Researcher: The target is an addiction module toxin of the bacterial RelE/StbE family.

Target sequence: MTAYKFVTTTTFDKEFKKLDKNVQKIIAKYIKSNLINSTNPFLKGKALTANLKGIWRYRIMNYRLLVEIKEEKFIIKALSIGHRREIYNLK

Starting binder: SMSLREMARRLRRLLREARRAAAERGAEGYDEEFDDEDMVDILMVVFGVSSETAERVVRVFRAMQ

Computed backbone of the complex, before any changes:
Amino acid sequence: MTAYKFVTTTTFDKEFKKLDKNVQKIIAKYIKSNLINSTNPFLKGKALTANLKGIWRYRIMNYRLLVEIKEEKFIIKALSIGHRREIYNLK
Amino acid sequence: SMSLREMARRLRRLLREARRAAAERGAEGYDEEFDDEDMVDILMVVFGVSSETAERVVRVFRAMQ
Repeated sequence: MTAYKFVTTTTFDKEFKKLDKNVQKIIAKYIKSNLINSTNPFLKGKALTANLKGIWRYRIMNYRLLVEIKEEKFIIKALSIGHRREIYNLK
Repeated sequence: SMSLREMARRLRRLLREARRAAAERGAEGYDEEFDDEDMVDILMVVFGVSSETAERVVRVFRAMQ
């Protein structure tokens, strides 16, 4: 049974740092409890489209965590974190 | 640009596709229910619209059901 590693991106890190400290604590606790060393990261996430293969979203209160799940490498890569009204400014 | 009604029509297929993708990864315990906030997220990702526009599309979608 293989555990997933959790890694971040520069974009996620910048977005995370802009959040209020209380929000940071809530999000960090969620990641630690549900994603770091997870053996099934899909159970609490949702794939929002078939066309963006490997892209999953987690709902954390009014915030959204967007990740890429690389199943072949057992990696969860945090792409973006933001308020539900502002997230998904993808190009 | 695409109208609210057209986006609402396409949402049914998008929900079906999203449920299938999630189900293929998990066995039991997947929450297959999509609430209004999930629909808003799908619309924002797929169509690149604001959350406010997506909320309007969801209301049209619900009225069509």

Modeller: All structures and binding changes here come from computed predictions of each mutant's interface, not from measurement.

Researcher: In the binder, A22 rests on target W56, Y30 on target F42, and V46 grazes target T49. Does A22R/Y30P/V46I undermine what the starting design does well?

Modeller: Yes, predicted binding drops sharply, so the start remains the incumbent. No reliable bound arrangement emerges. Arginine may crowd target W56, or proline may distort the binder's loop.

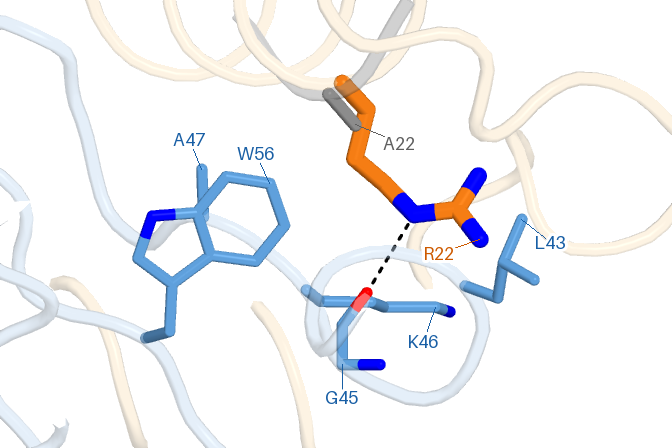
A22R beside target K46 and W56, with the old side chain gray, the new one orange and target residues blue. Each close-up shows one of several predicted models, with close polar atoms joined by dashes; the text follows the consensus of the predictions, so the two can differ.

Researcher: Binder loop residue E28 brushes target L43, and D35 forms a salt bridge with target R59. If E28V/D35Q were the only difference, would binding remain the same?

Modeller: No, it is predicted to decrease greatly. The binder cannot be placed with confidence, so no contacts show which mutation is responsible.

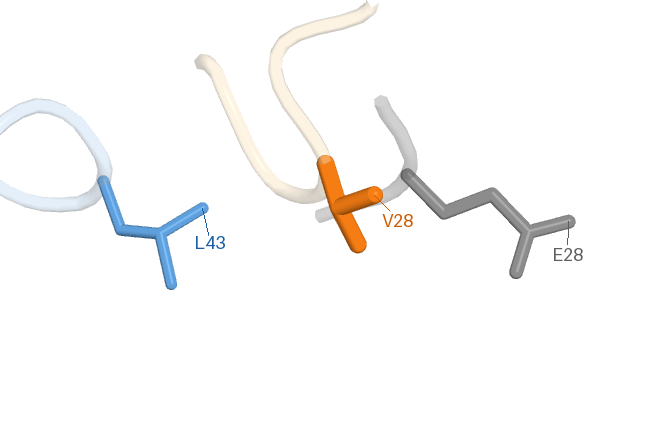
E28V near target L43, with the mutant laid onto the earlier pose.

Researcher: Binder G29 skims target L43, D38 in helix 2 pairs with target K46, R57 and R59, and E55 with target R84. What happens to binding in G29S/D38P/E55D?

Modeller: It likely stays put, and the incumbent stands. S29 has no lasting contact, P38 only leans on target K46, and D55 switches to target R85. The binder shifts, and new helix 1 contacts with target A47, A50 and N51 may offset the lost salt bridges.

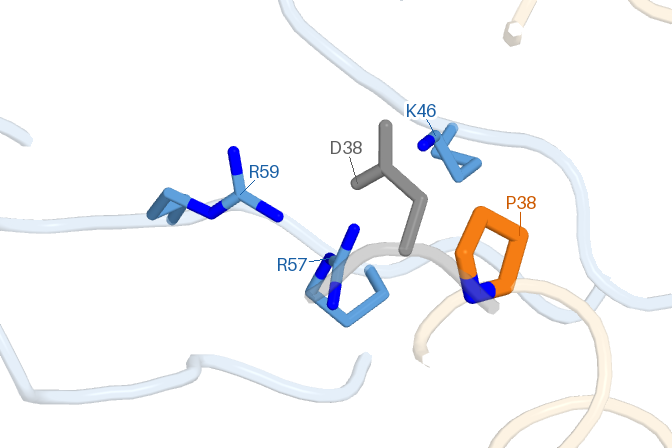
D38P with target K46, R57 and R59.

Researcher: Binder R25 lies against target F42 and W56 and pairs with E71, while binder D41 meets target L48, Y88, R57 and R64. What is the expected affinity change for R25I/D41E?

Modeller: A predicted decrease. E41 keeps its partners and adds a hydrogen bond to target Y88, but I25 trades target W56 and E71 for L52. Losing that polar link may be the cost, though helix 3 also loses contacts.

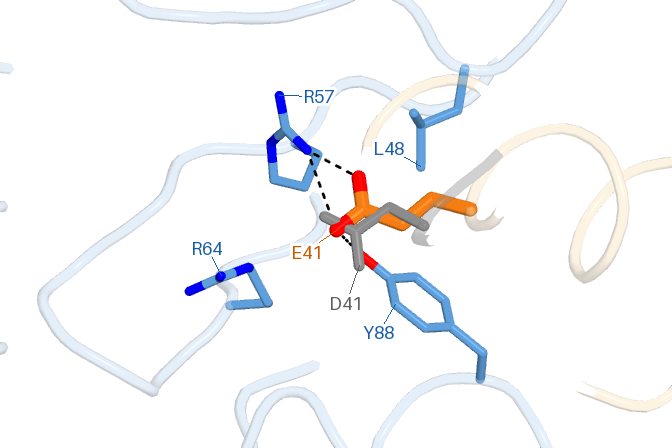
D41E among target L48, R57, R64 and Y88.

Researcher: A18V/R25L/Y30I changes binder R25 again, along with A18, which touches target L48, and Y30, on target F42. Is it a weaker or stronger partner?

Modeller: Much weaker, the prediction suggests. In a shifted pose, L25 lies on target L52, V18 only grazes target T49 and A50, and I30 hardly reaches target F42. Like isoleucine, leucine cannot hydrogen-bond to target E71, which may contribute.

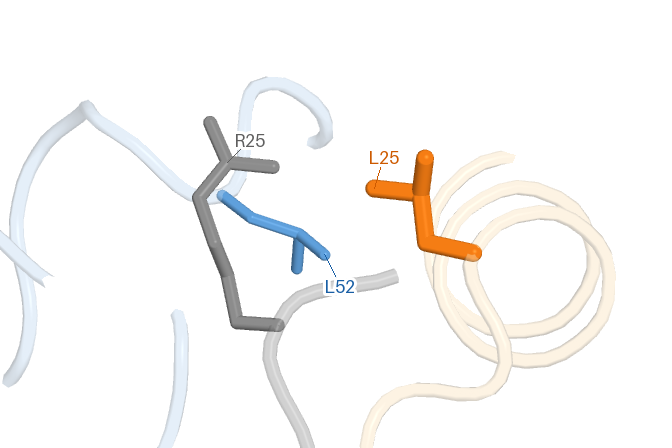
R25L near target L52, with the old binder laid onto the new pose.

Researcher: Binder M44 sits against target Y88, E28 near target L43, and E55 pairs with target R84. Is binding diminished in E28S/M44A/E55D?

Modeller: Yes, modelled binding is diminished. S28 still brushes target L43, and D55 pairs with target R85. A44 still touches target Y88, but a methyl group probably covers that ring less well than methionine.

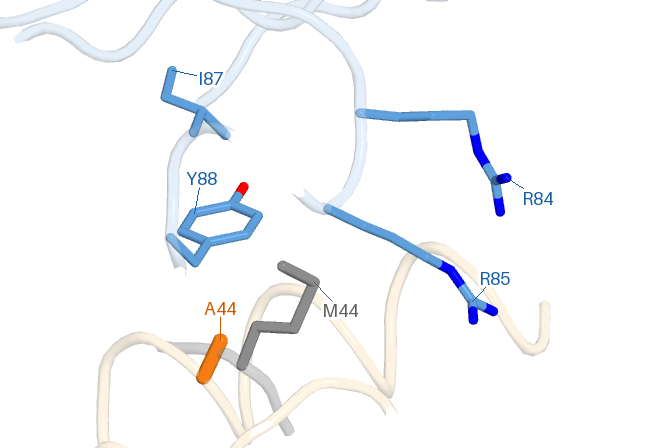
M44A beside target R85, I87 and Y88.

Researcher: Binder R25 pairs with target E71, V46 scarcely reaches target T49, and S51 rests on target R85. Does R25H/V46N/S51A undermine the incumbent's strengths?

Modeller: No, it builds on them, improving predicted binding, and becomes the incumbent. H25 keeps target F42 and W56 and hydrogen-bonds to target E71. N46 hydrogen-bonds to target T49 and the L48 backbone, while A51 stays on target R85. A polar ring and an amide plausibly suit these partly polar sites, though neither is tested alone.

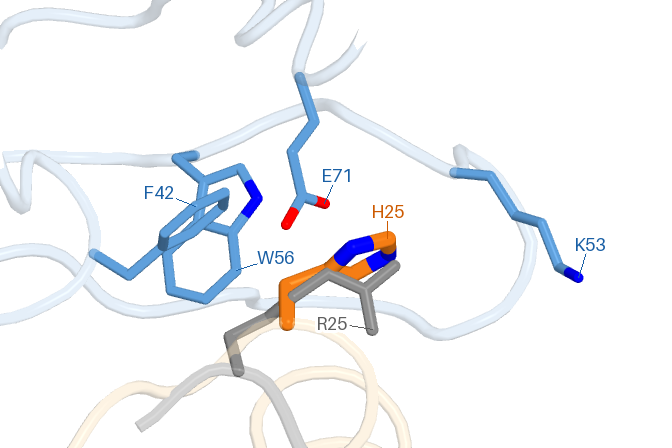
R25H with target F42, W56 and E71.

Researcher: Binder R10 has no stable partner, and A51 in helix 3 touches target R85. With R10E/A51R as the only difference, would binding remain the same?

Modeller: No, it is expected to increase, and both mutations carry forward. E10 stays out of contact, while R51 hydrogen-bonds to the backbone of target R84, R85 and I87. Arginine's long reach and hydrogen-bond donors probably suit this loop's carbonyls. The pose also shifts, bringing helix 1 against target A47, A50 and N51.

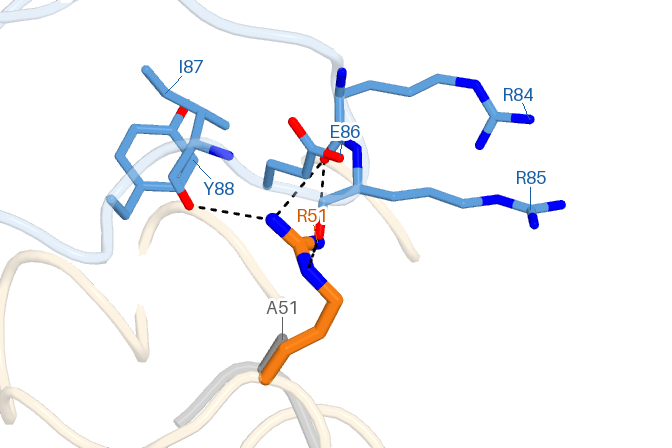
A51R by target R84, R85 and I87, with the old binder laid onto the new pose.

Researcher: Binder A18 now touches target A47, E28 lies on target L43 with a backbone hydrogen bond, and F34 meets target K46. What happens to binding in A18I/E28S/F34L?

Modeller: It is predicted to go down. I18 spreads over target A47, L48 and T49, and L34 keeps target K46, but S28 lets go of target L43. That loss may outweigh the added packing.

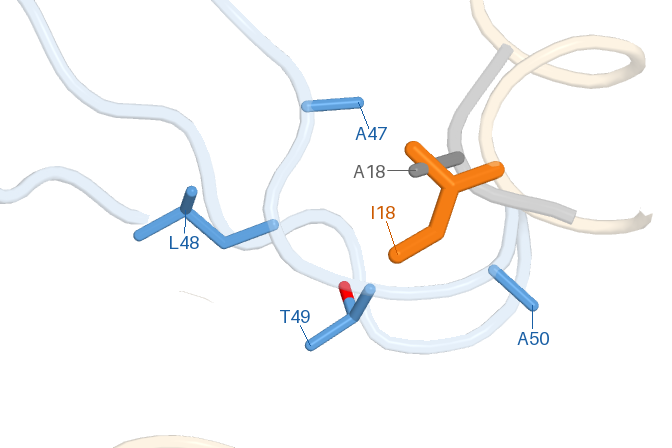
A18I beside target A47, L48 and T49.

Researcher: Binder A22 lightly touches target A47 and W56, and R51 holds the target loop around R85. What affinity change is expected for A22L/R51W?

Modeller: A computed decrease. L22 presses on target K46 and W56, while helix 1 loses its contacts with target A47, A50 and N51. W51 rests on target R85 without the backbone hydrogen bonds. Either loss could explain the result.

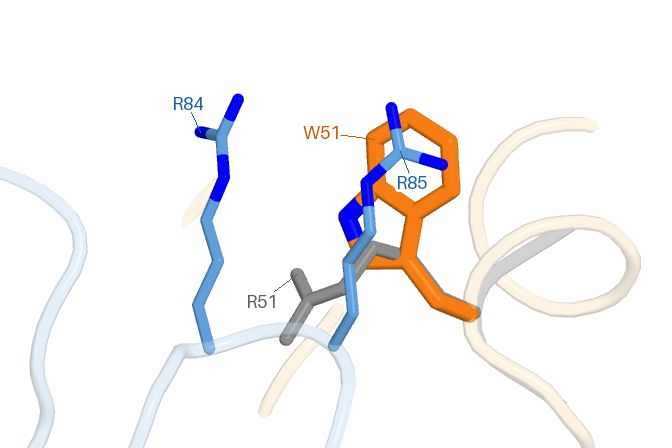
R51W near target R84 and R85, with the old binder laid onto the new pose.

Researcher: Binder E28 holds target L43, and I42 nestles against target L48. Is E28D/I42K a weaker or stronger partner?

Modeller: Far weaker, it appears, with no dependable pose predicted. Putting a charged lysine against a hydrophobic leucine is a plausible cause, although shortening binder E28 may also matter.

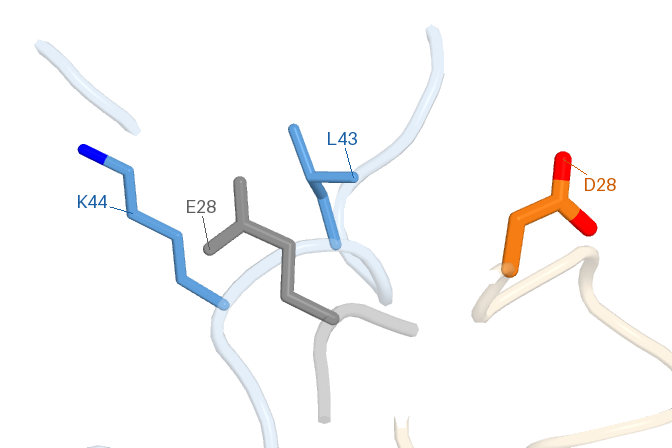
E28D near target L43 and K44, with the mutant laid onto the earlier pose.

Researcher: Binder F34 touches target K46, while D41 meets target L48, pairs with R57 and hydrogen-bonds to Y88. Is binding diminished in F34Y/D41I?

Modeller: No, predicted binding is about the same, so the incumbent stays. Y34 adds target L48 and a hydrogen bond to the target's A47 backbone, and I41 lies on target L48 and L66. These gains may balance the lost polar contacts.

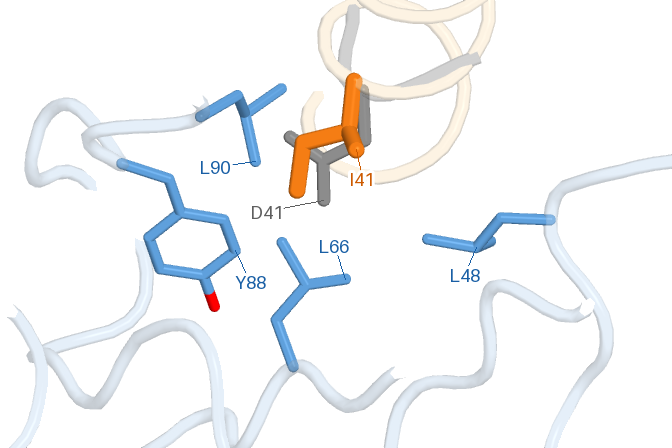
D41I among target L48, L66 and Y88, with the old binder laid onto the new pose.

Researcher: In binder helix 1, E17 touches target A50, A22 grazes target W56, and E24 hydrogen-bonds to target N51. Does E17R/A22Y/E24D undermine the incumbent?

Modeller: Yes, severely, in the prediction. R17 keeps target A50, and Y22 reaches target W56 and the G45 backbone, but D24 loses its partner. Binder H25 and A27 both come off target W56, suggesting that the bulky tyrosine displaces them.

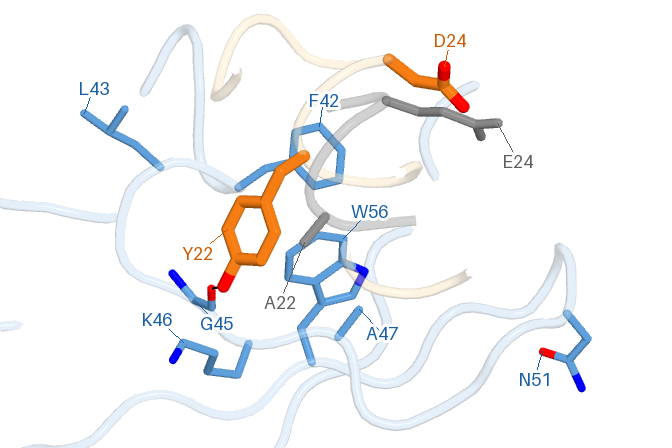
A22Y and E24D with target G45, N51 and W56.

Researcher: Binder A21 sits loosely by target N51 and W56, H25 engages target F42, W56 and E71, and G26 skims target N40 and L43. Would binding remain the same with only A21F/H25Y/G26M changed?

Modeller: No, it is predicted to fall steeply, leaving no trustworthy pose. All these side chains grow, so crowding is possible, but there are no contacts to confirm it.

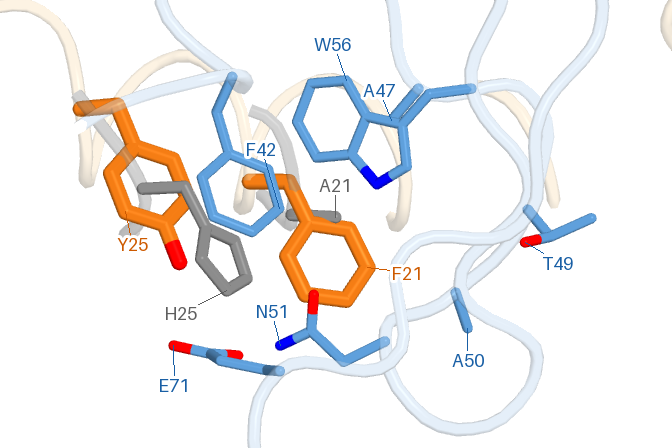
H25Y and A21F near target F42, W56 and E71, with the mutant laid onto the earlier pose.

Researcher: Binder E24 bonds to target N51, E37 pairs with target R59 and R64, and R51 grips the target backbone. What happens to binding in E24N/E37L/R51Q?

Modeller: Modelled binding goes down a long way. The pose shifts, N24 disengages, L37 merely rests on target R59, and Q51 on target R85. Giving up salt bridges and backbone hydrogen bonds together probably accounts for it.

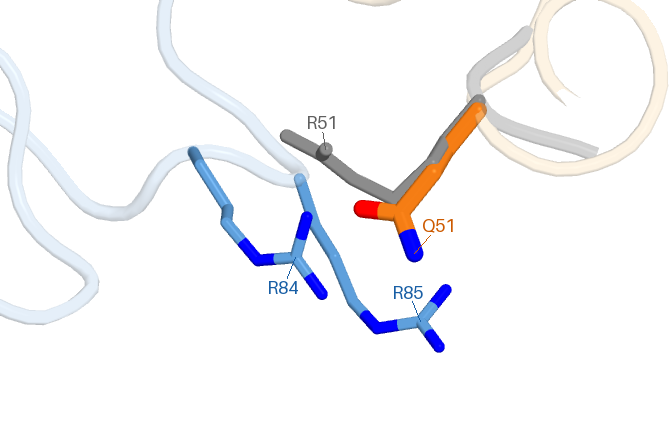
R51Q by target R84 and R85, with the old binder laid onto the new pose.

Researcher: Binder E24 meets target N51, D38 pairs with target K46, R57 and R59, and V45 sits on target I55 and Y88. What is the expected affinity change for E24R/D38Q/V45R?

Modeller: A large predicted decrease, with no credible placement of the binder. Removing an acid from a basic patch while pushing arginine into a hydrophobic one may be too much.

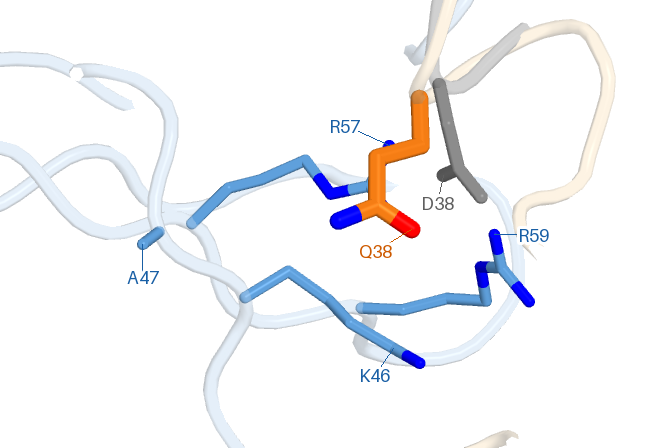
D38Q with target K46, R57 and R59.

Researcher: E24R/D35S/V45I changes the same binder E24 and V45, plus D35, which pairs with target R59. Is this a weaker or stronger partner?

Modeller: Stronger, by prediction, and it becomes the incumbent. R24 lies along target N51 and pairs with target E71, while I45 adds target L66 to its contacts. S35 hardly reaches target R59. The new salt bridge and fuller hydrophobic packing probably outweigh that loss.

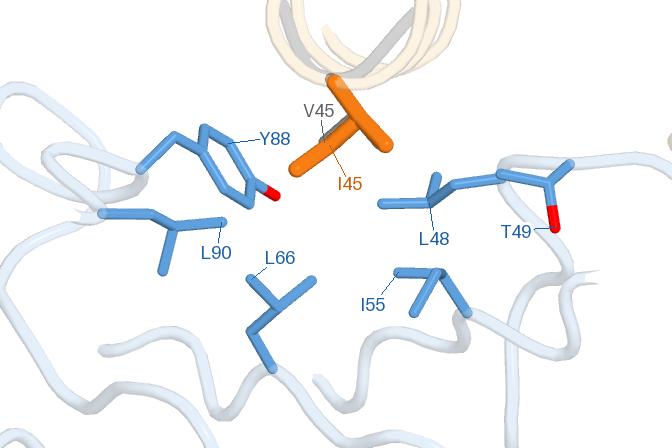
V45I among target I55, L66 and Y88.

Researcher: Binder E28 holds target L43, D38 faces the target's basic patch, and I45 touches target I55, L66 and Y88. Is binding diminished in E28D/D38R/I45V?

Modeller: Yes, predicted binding is greatly diminished. D28 loses target L43, and V45 loses target L66. R38 hydrogen-bonds to the target's A47 backbone but puts positive charge beside target K46, so repulsion probably compounds the lost packing.

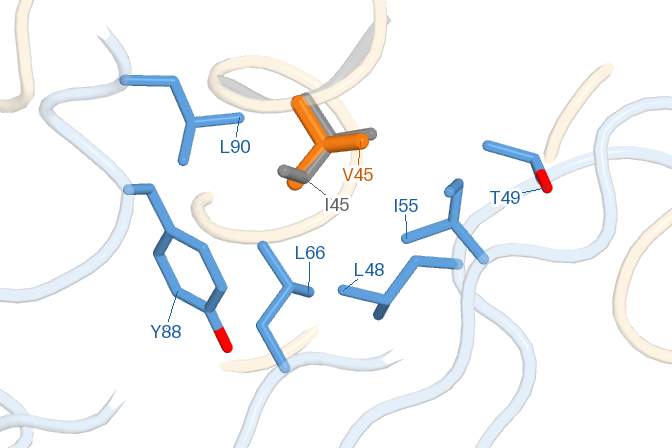
I45V among target I55, L66 and Y88.

Researcher: Which design comes out best overall?

Modeller: The incumbent, carrying R10E/E24R/R25H/D35S/V45I/V46N/S51R. It has a confidently modelled interface and far better predicted binding than the start.

Final binder: SMSLREMARELRRLLREARRAAARHGAEGYDEEFSDEDMVDILMINFGVSRETAERVVRVFRAMQ

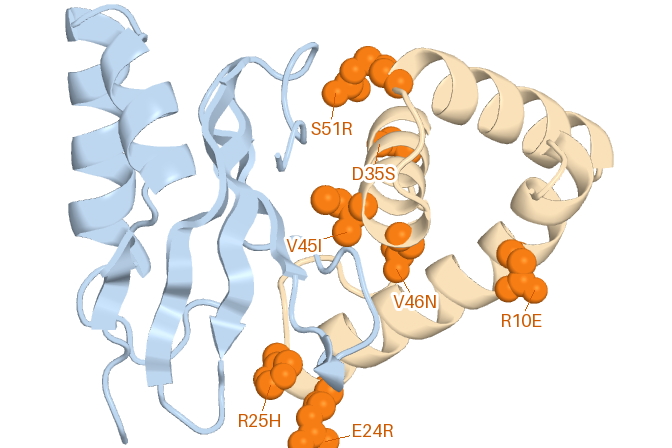
The final complex, with the target pale blue, the binder pale orange and side chains that differ from the start as orange spheres.

Researcher: What does this target want from a binder?

Modeller: Because the mutations come in groups, individual preferences are inferences. In helix 2, the predictions favor hydrophobic I42, M44 and I45 over target L48, I55, L66 and Y88, with N46 bonding to the target backbone. Acidic E37 and D38 complement target K46, R57, R59 and R64, although the acids at binder positions 35, 38 and 41 are each replaceable in some combinations.

On either side, they favor histidine at binder position 25 against target F42, W56 and E71, arginine at 24 reaching target E71, and arginine at 51 holding the target backbone around R85.

They also favor keeping binder A18, A21 and A22 small and retaining E28, since every mutant that changes these fares worse. They disfavor aliphatic side chains at binder position 25, positive charge at 38, 42 or 45, and replacements at 51 that give up its backbone hydrogen bonds.